# Side-chain swaps in a nanobody against a UPF0102 protein

The surface covered by this nanobody had three parts: a helical face bearing both charged and hydrophobic side chains, neighbouring strands, and loops that included the end of the chain. It belonged to the target, UPF0102 protein DRQ44_16595 from Pseudomonadota. All structures and binding effects described here were predicted by computation, and none was measured.

Target sequence: MEAAHLKQGEDAEAACSRYLKSQGLKLLTSNFSCRLGEIDIIMLDKNMLVFVEVRFRKNNNFGGGLESITAAKQRKLRNTAELYLQQNRQYENARFDVVAMSGNTQTRLGKQQYTFDWIKNAF

Starting nanobody: QLQLVESGGGLVQAGGSMRLSCAASGSIIGYYVGWHRQAPGKQRELVAAIYRFFLKYDDSVKGRFTISRDNTKNTVYLQMNSLKVEDTAVYYCARTDPDDESKTYWGQGTQVTVSS

Structure prediction before any mutation:
């Protein structure tokens, strides 16, 4: 679990993308949407697509992100990811990761800080 | 009724390689298919599974194990490289409905023993 400060004007998904880039992943797309559903972040880990669901809690407690993803939500995410893969046939393999973010109100000079709980191969 | 038949297990020295196969008597399309393992005195745990384009790996095997499948033969393979004594377990093939884990079919298991 890691912590990072938000940049001025940055939303939580942008902070998550920046965190994942710092961990060696390459950003491909944010907020991919179609009639089947939406995917928050699509990253590349070498040759593997990583579909990332960002889960977000207002208090400083960690965890709970994976537990909030119902089977129905998982089906929508899989269906949406399938469409992305059909449109991007250069990618042969994919996985789903969850990043649970918790806010930290202990900030210096007004900066917001989040902690990241990165659950690889979540579903 | 669906049957899952594992093969390829046995004894191997640490650092060695082994390939497991799981032949299904029915379709594997639309399901997670892969392996769980159970060491003596421990709970059964996921090792690797594949569903269409989606892959799962336990962190302890990532980079060492590779799952693949042949849909025309309804067969899933686990290539295990850089084996460690800690990989010693009974490996069970499983087919799991991605929407309902209570609908999991299990094979009989194959023993993998890694000697130091």
């Amino acid at each position: 679990m890691e912590a990072a400060h938000l940049k001025q004007g940055e939303d939580a998904e942008a902070a998550c993308s920046r965190y994942l880039k710092s961990q060696g992943l390459k950003l491909l797309t944010s907020n991919f949407s179609c009639r089947l559903g939406e995917i928050d972040i699509i990253m590349l880990d070498k040759n593997m697509l990583v579909f990332v669901e960002v889960r977000f809690r207002k208090n400083n407690n960690f965890g709970g992100g994976l537990e909030s993803i119902t089977a129905a939500k998982q089906r929508k995410l899989r269906n949406t990811a399938e469409l992305y893969l059909q449109q991007n046939r250069q990618y042969e393999n994919a996985r789903f990761d969850v990043v649970a973010m918790s806010g930290n109100t202990q900030t210096r000079l007004g900066k917001q800080q989040y902690t990241f709980d990165w659950i690889k191969n979540a579903f | 009724q669906l049957q899952l038949v594992e093969s390829g297990g046995g004894l191997v020295q640490a650092g060695g390689s082994m390939r497991l196969s799981c032949a299904a008597s029915g379709s594997i399309i639309g399901y997670y298919v892969g392996w769980h393992r159970q060491a003596p005195g421990k709970q059964r745990e996921l090792v690797a599974a594949i569903y269409r384009f989606f892959l799962k790996y336990d962190d302890s095997v990532k980079g060492r194990f590779t799952i693949s499948r042949d849909n025309t033969k309804n067969t899933v393979y686990l290539q295990m490289n850089s084996l460690k004594v800690e990989d010693t377990a009974v490996y069970y093939c499983a087919r799991t409905d991605p929407d309902d884990e209570s609908k999991t079919y299990w094979g009989q298991g194959t023993q993998v023993t890694v000697s130091s």

Residues are numbered sequentially along each chain, not by an antibody scheme. In the starting model, most contacts came from the binder's second complementarity-determining region (CDR2), with others from CDR1 and CDR3. Each variant was made from the current lead, the best design up to that point, and compared with it.

## Phe54Thr

Swapping the binder's Phe54 for threonine was predicted to be damaging. This CDR2 ring had rested against target Arg78, Ala81, Glu82 and Leu85 on the helix, and Phe51, Ala94 and Phe96 in the strands. The variant could not be placed reliably on the target, probably because a small, polar side chain could not fill that largely hydrophobic pocket. The starting design remained the current lead.

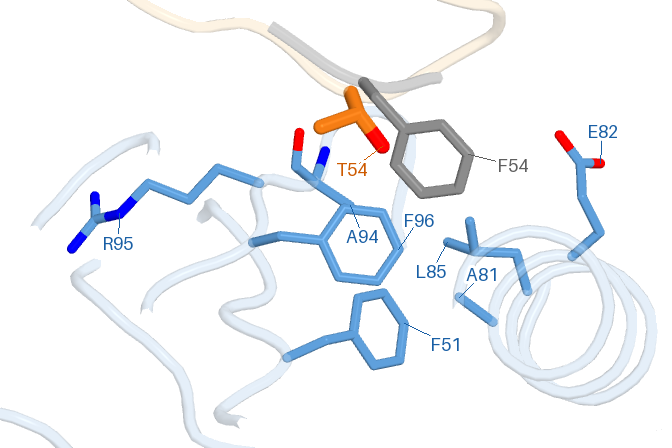
Phe54Thr laid onto the earlier design's pose, with the old side chain in gray, the new one in orange, and target residues including Phe51, Leu85 and Phe96 in blue. Only one of the repeated predictions is pictured each time, with dashes for its possible hydrogen bonds; a bond that most other predictions lack is treated as absent in the text.

## Lys56Gln

Lys56Gln, also in CDR2, brought a predicted loss. The lysine had lain against target Phe123, whereas the glutamine variant had no dependable binding geometry. Lysine offers an aromatic ring a long hydrocarbon stem and a positive tip, and the shorter, neutral glutamine may have been a poor substitute. Lys56 stayed.

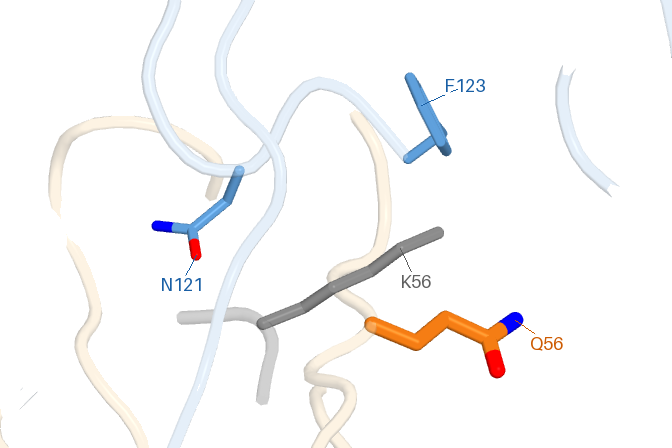
Lys56Gln beside target Asn121 and Phe123.

## Phe53Asn

Replacing Phe53 in CDR2 with asparagine was predicted to be advantageous. The phenylalanine had touched target Glu82 and Leu85, while its main chain hydrogen-bonded to that of target Ala94. Asparagine kept the Leu85 and Ala94 contacts, gave up Glu82, and added a hydrogen bond to the backbone of target Glu92. A polar side chain may have suited these acidic surroundings better than an aromatic ring. This variant became the current lead.

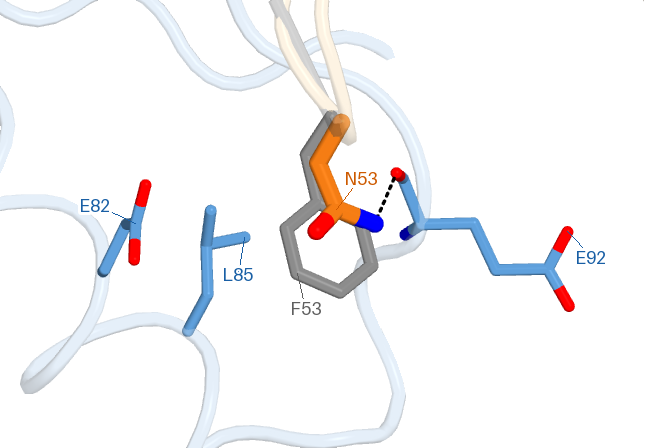
Phe53Asn with target Glu82, Leu85 and Glu92.

## Pro98Asn

In CDR3, Pro98Asn produced a large predicted loss. The proline had leaned on target Arg78 and accepted a hydrogen bond from it through its backbone, but no convincing complex emerged with asparagine. Since both residues have a backbone carbonyl, the difference may have lain in the proline ring, which restricts the shape of a loop. The swap was discarded.

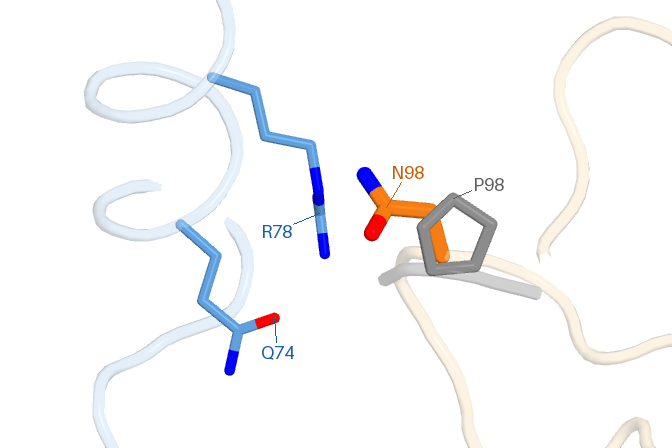
Pro98Asn superimposed on the earlier design's pose, near target Gln74 and Arg78.

## Glu101Pro

The CDR3 swap Glu101Pro gave a large predicted gain. Neither residue made a lasting contact with the target, so the contacts did not explain the result. Proline might have steadied the loop, or removing a negative charge might have helped. The current lead now carried Phe53Asn+Glu101Pro.

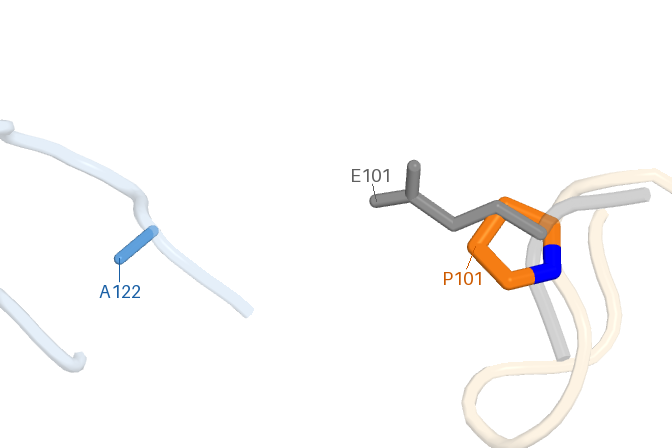
Glu101Pro shown with target Ala122.

## Asp99Trp

Tryptophan in place of the binder's Asp99 was predicted to be severely damaging. This CDR3 aspartate had sat against target Arg75 and formed salt bridges with both Arg75 and Arg78. The variant lacked a well-defined bound position, plausibly because a bulky, neutral ring could not pair with that positive patch. The current lead was unchanged.

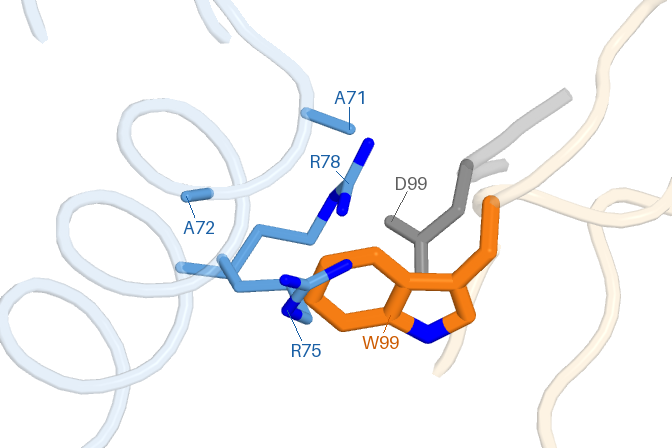
Asp99Trp laid onto the earlier design's pose, with target Ala71, Ala72, Arg75 and Arg78.

## Lys56Thr

Lys56Thr led to a large predicted loss. In the current lead, the binder's lysine lay along target Asn121 and Phe123; with threonine, the placement of the nanobody became uncertain. A short side chain that branches next to the backbone probably could not reach across the end of the target chain in the same way. Lysine was retained.

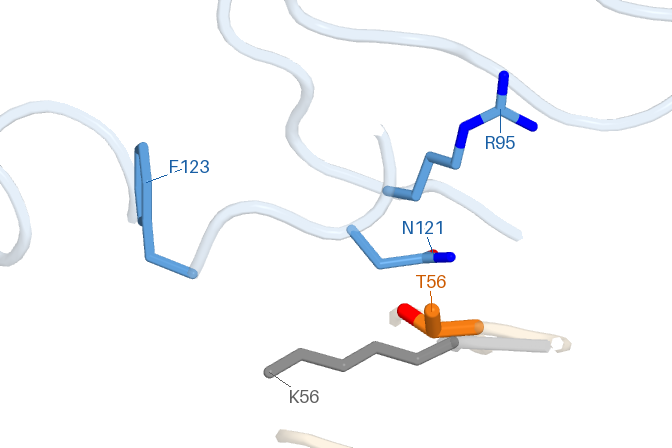
Lys56Thr overlaid on the earlier design's pose, with target Arg95, Asn121 and Phe123.

## Phe54Val

Changing the binder's Phe54 to valine was predicted to be highly damaging. The ring had bridged target Ala81, Glu82 and Leu85 on the helix and Phe51, Ala94 and Phe96 in the strands. Valine yielded no trustworthy model of the complex, suggesting that hydrophobic character without the ring's size and shape was insufficient. The variant was set aside.

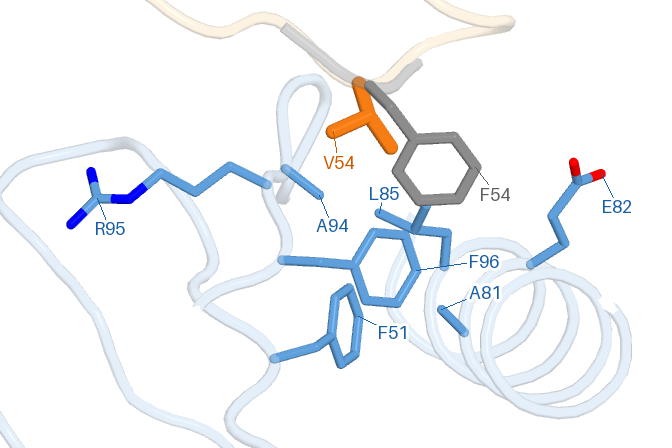
Phe54Val on the earlier design's pose, among target residues including Phe51, Ala81, Leu85 and Phe96.

## Tyr57Leu

Changing Tyr57 in CDR2 to leucine was predicted to be advantageous. Both residues hydrogen-bonded to target Asn121 through their backbone, so the contacts offered no reason for the improvement. They did indicate that this bond had no need of the tyrosine ring. The swap was carried forward, making the current lead Phe53Asn+Tyr57Leu+Glu101Pro.

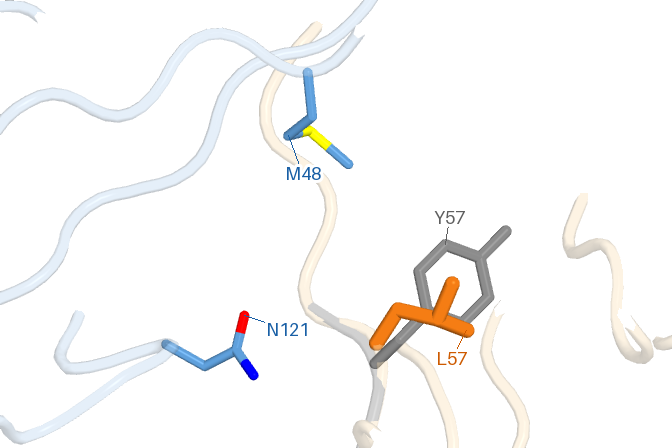
Tyr57Leu with target Met48 and Asn121.

## Phe54Tyr

Phe54Tyr resulted in a large predicted loss. The binder's phenylalanine had nestled among target Arg78, Ala81, Glu82, Leu85, Ala94 and Phe96, but the tyrosine variant could not be positioned with confidence. Tyrosine differs only by a hydroxyl group, which needs both room and a hydrogen-bond partner when buried, and the pocket may have lacked one or both. Phe54 stayed.

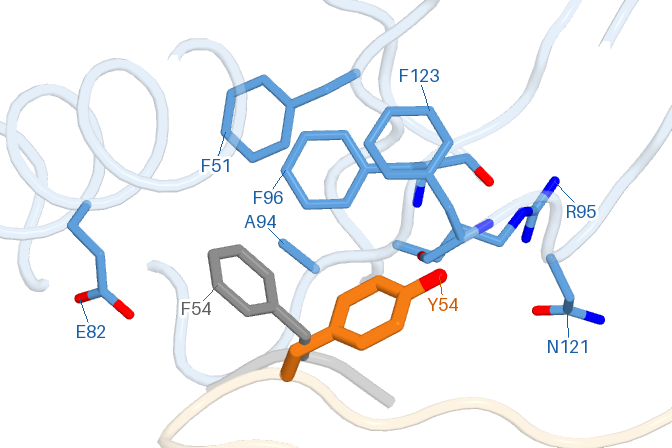
Phe54Tyr superimposed on the earlier design's pose, with target residues including Phe51, Glu82, Phe96 and Phe123.

## Asn53Lys

Lysine in place of the binder's Asn53 was predicted to be tolerated, with little change either way. The hydrogen bond to the backbone of target Glu92 disappeared, while lysine touched target Leu85 and made a backbone hydrogen bond to target Asn93. The main-chain pairing with target Ala94 persisted. The Glu92 bond thus appeared replaceable, with different polar residues finding comparable arrangements. The current lead kept asparagine.

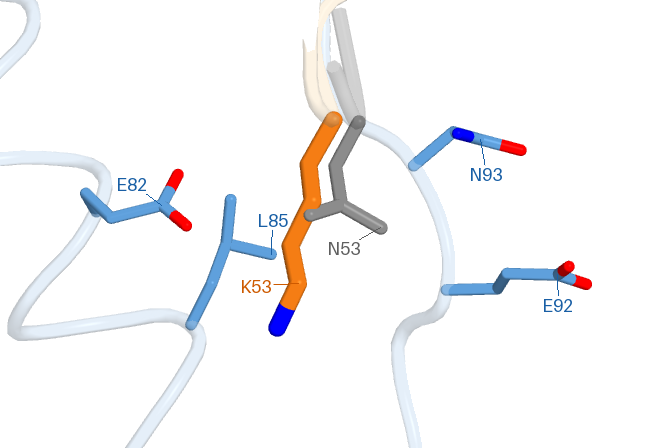
Asn53Lys with target Glu82, Leu85, Glu92 and Asn93.

## Asp99Glu

Asp99Glu in CDR3 was predicted to be roughly neutral. In the current lead, aspartate rested against target Arg75 and formed a salt bridge with target Arg78. The longer glutamate still touched Arg75 and moved its salt bridge to that residue. Negative charge near these arginines seemed to matter more than the exact partner. With no clear predicted gain, Asp99 was kept.

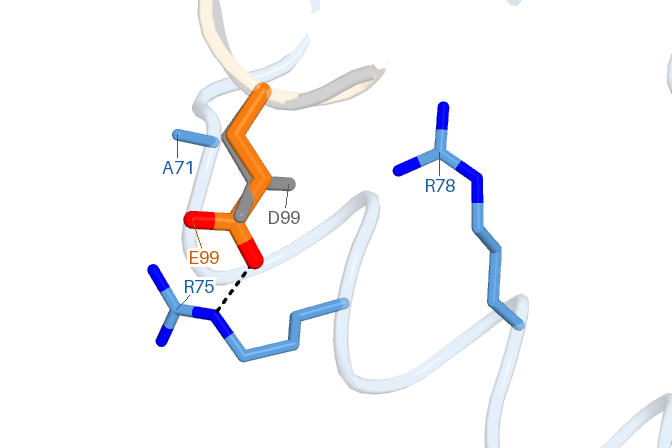
Asp99Glu beside target Ala71, Arg75 and Arg78.

## Phe54Leu

The CDR2 swap Phe54Leu was predicted to be strongly damaging. Leucine kept contact with target Arg78 and Ala94 and picked up Phe51, but lost the ring's contacts with target Ala81, Glu82, Leu85 and Phe96. It apparently occupied only part of the pocket, its branched side chain failing to cover what a flat ring had reached. The swap was not adopted.

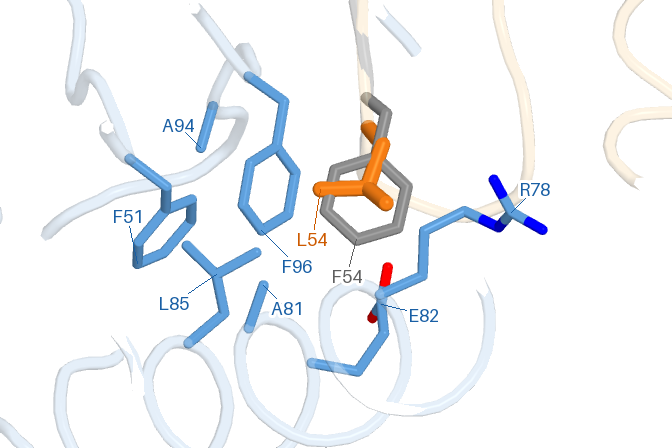
Phe54Leu among target Phe51, Arg78, Ala81, Glu82, Leu85, Ala94 and Phe96.

## Pro98Asp

Exchanging the binder's Pro98 for aspartate caused a large predicted loss. Proline's backbone had hydrogen-bonded to target Arg78, and the variant had no reliable bound arrangement. An acid next to an arginine can look attractive, but any benefit of charge was probably outweighed by losing proline's hold on the loop, as with asparagine. Proline remained.

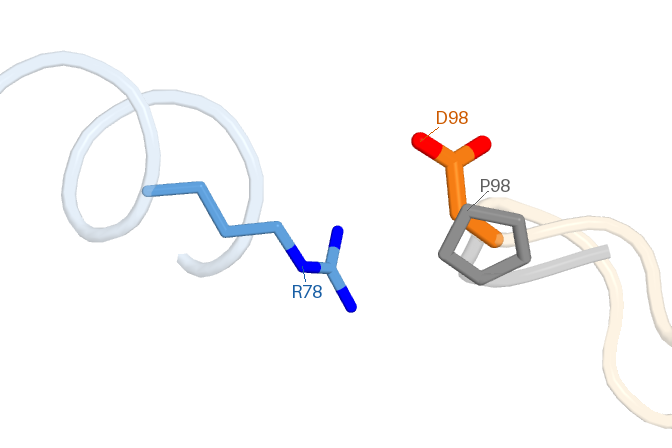
Pro98Asp laid onto the earlier design's pose, next to target Arg78.

## Tyr32Ile

In CDR1, Tyr32Ile was predicted to be very damaging. The tyrosine had pressed against target Phe123 and hydrogen-bonded to its backbone. Isoleucine has neither the ring nor the hydroxyl, which may explain why the variant's position on the target was left unresolved. The current lead kept Tyr32.

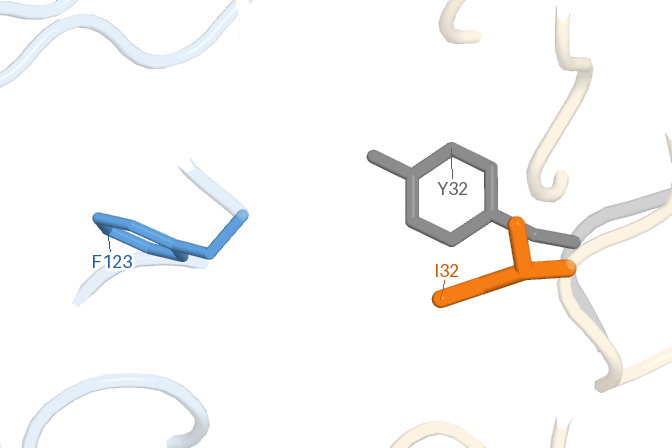
Tyr32Ile overlaid on the earlier design's pose, with target Phe123.

## Lys56His

With Lys56His came a large predicted loss. The binder's lysine had contacted target Asn121 and Phe123, whereas histidine gave no credible complex. Like glutamine and threonine, histidine is shorter than lysine, and it is mostly uncharged at neutral pH. These variants therefore pointed to length, charge or both, without separating them. Lys56 was left in place.

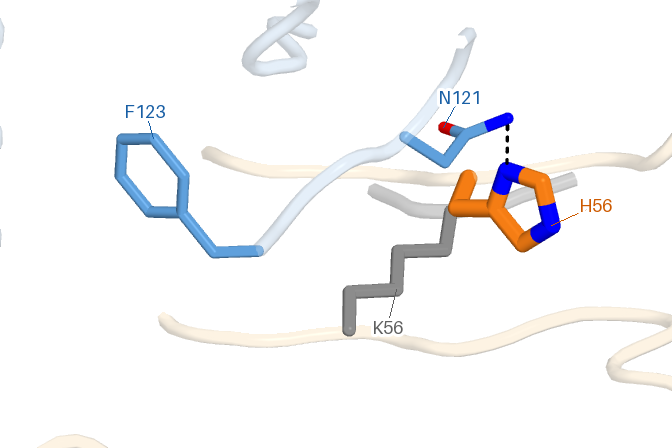
Lys56His near target Asn121 and Phe123.

## Tyr32Leu

Swapping the binder's Tyr32 for leucine was predicted to be severely damaging. Leucine could not reproduce tyrosine's side-chain hydrogen bond to the backbone of target Phe123, and the modelled complex was uncertain. Together with isoleucine, it suggested that an aliphatic group was inadequate here, although neither swap distinguished the role of the hydroxyl from that of the ring. The variant was dropped.

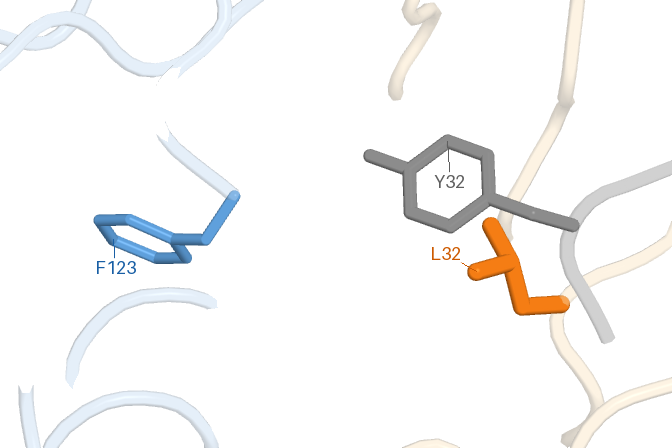
Tyr32Leu beside target Phe123.

## Phe54Val in the Tyr57Leu background

Phe54Val, now made in a lead that included Tyr57Leu, again gave a large predicted loss. Where phenylalanine had fitted between the target's helix and its strand residues Ala94 and Phe96, valine produced no dependable fit. The change at binder position 57 had apparently not eased the need for the ring, and the current lead stood.

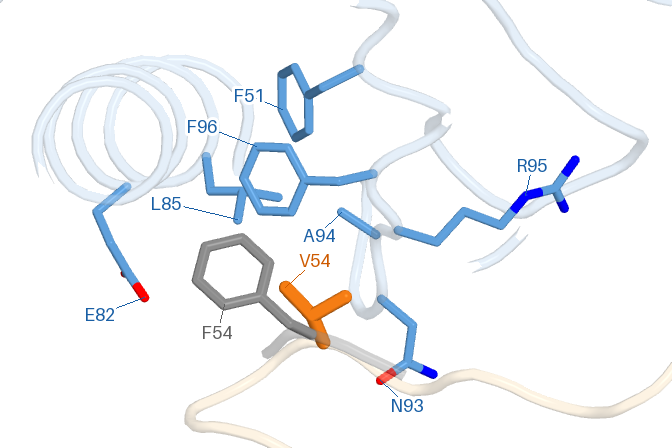
Phe54Val laid onto the earlier design's pose, with target residues including Phe51, Leu85, Ala94 and Phe96.

## Phe53Asn+Tyr57Leu+Glu101Pro

The best design of the series was Phe53Asn+Tyr57Leu+Glu101Pro, a large predicted gain over the start, with a confidently modelled interface.

Final nanobody: QLQLVESGGGLVQAGGSMRLSCAASGSIIGYYVGWHRQAPGKQRELVAAIYRNFLKLDDSVKGRFTISRDNTKNTVYLQMNSLKVEDTAVYYCARTDPDDPSKTYWGQGTQVTVSS

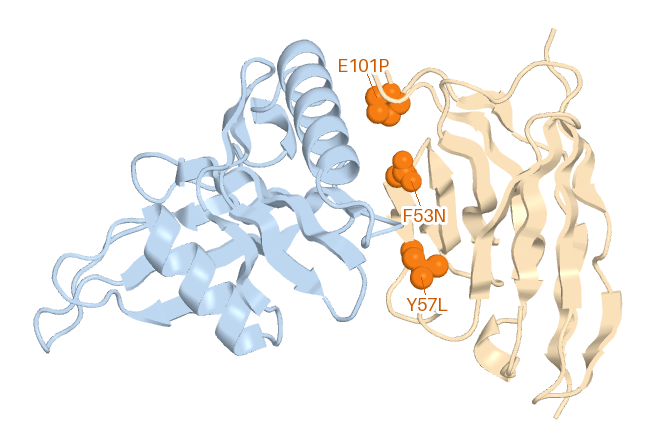
The whole final complex, with the target in pale blue, the binder in pale orange, and side chains that differ from the start as orange spheres.

## What this target wants from a binder

The predictions favored an interface centred on CDR2, with phenylalanine at binder position 54 filling the pocket between the target's helix and strands. On either side, binder residues 53 and 55 paired their backbones with target Ala94. Position 53 did better with a polar residue, asparagine and lysine being about equal.

Around target Phe123, the models favored binder Tyr32, with its ring and hydroxyl, and the long, positive Lys56. Near target Arg75 and Arg78, they favored proline at binder position 98 and either acidic residue at 99. Leucine at 57 and especially proline at 101 were also preferred, for reasons the contacts did not reveal.

Other contacts appeared in the final model but were never tested by a swap. Binder Tyr51 lay against target Arg78, and binder Leu55 against target Met48 and Asn93. Binder Arg52, Asp59 and Lys62 formed salt bridges with target Glu82, Lys120 and Asp45, respectively.

The predictions argued against smaller side chains or an added hydroxyl at binder position 54, aliphatic residues at 32, shorter neutral ones at 56, asparagine or aspartate at 98, and a bulky neutral ring in place of the acid at 99.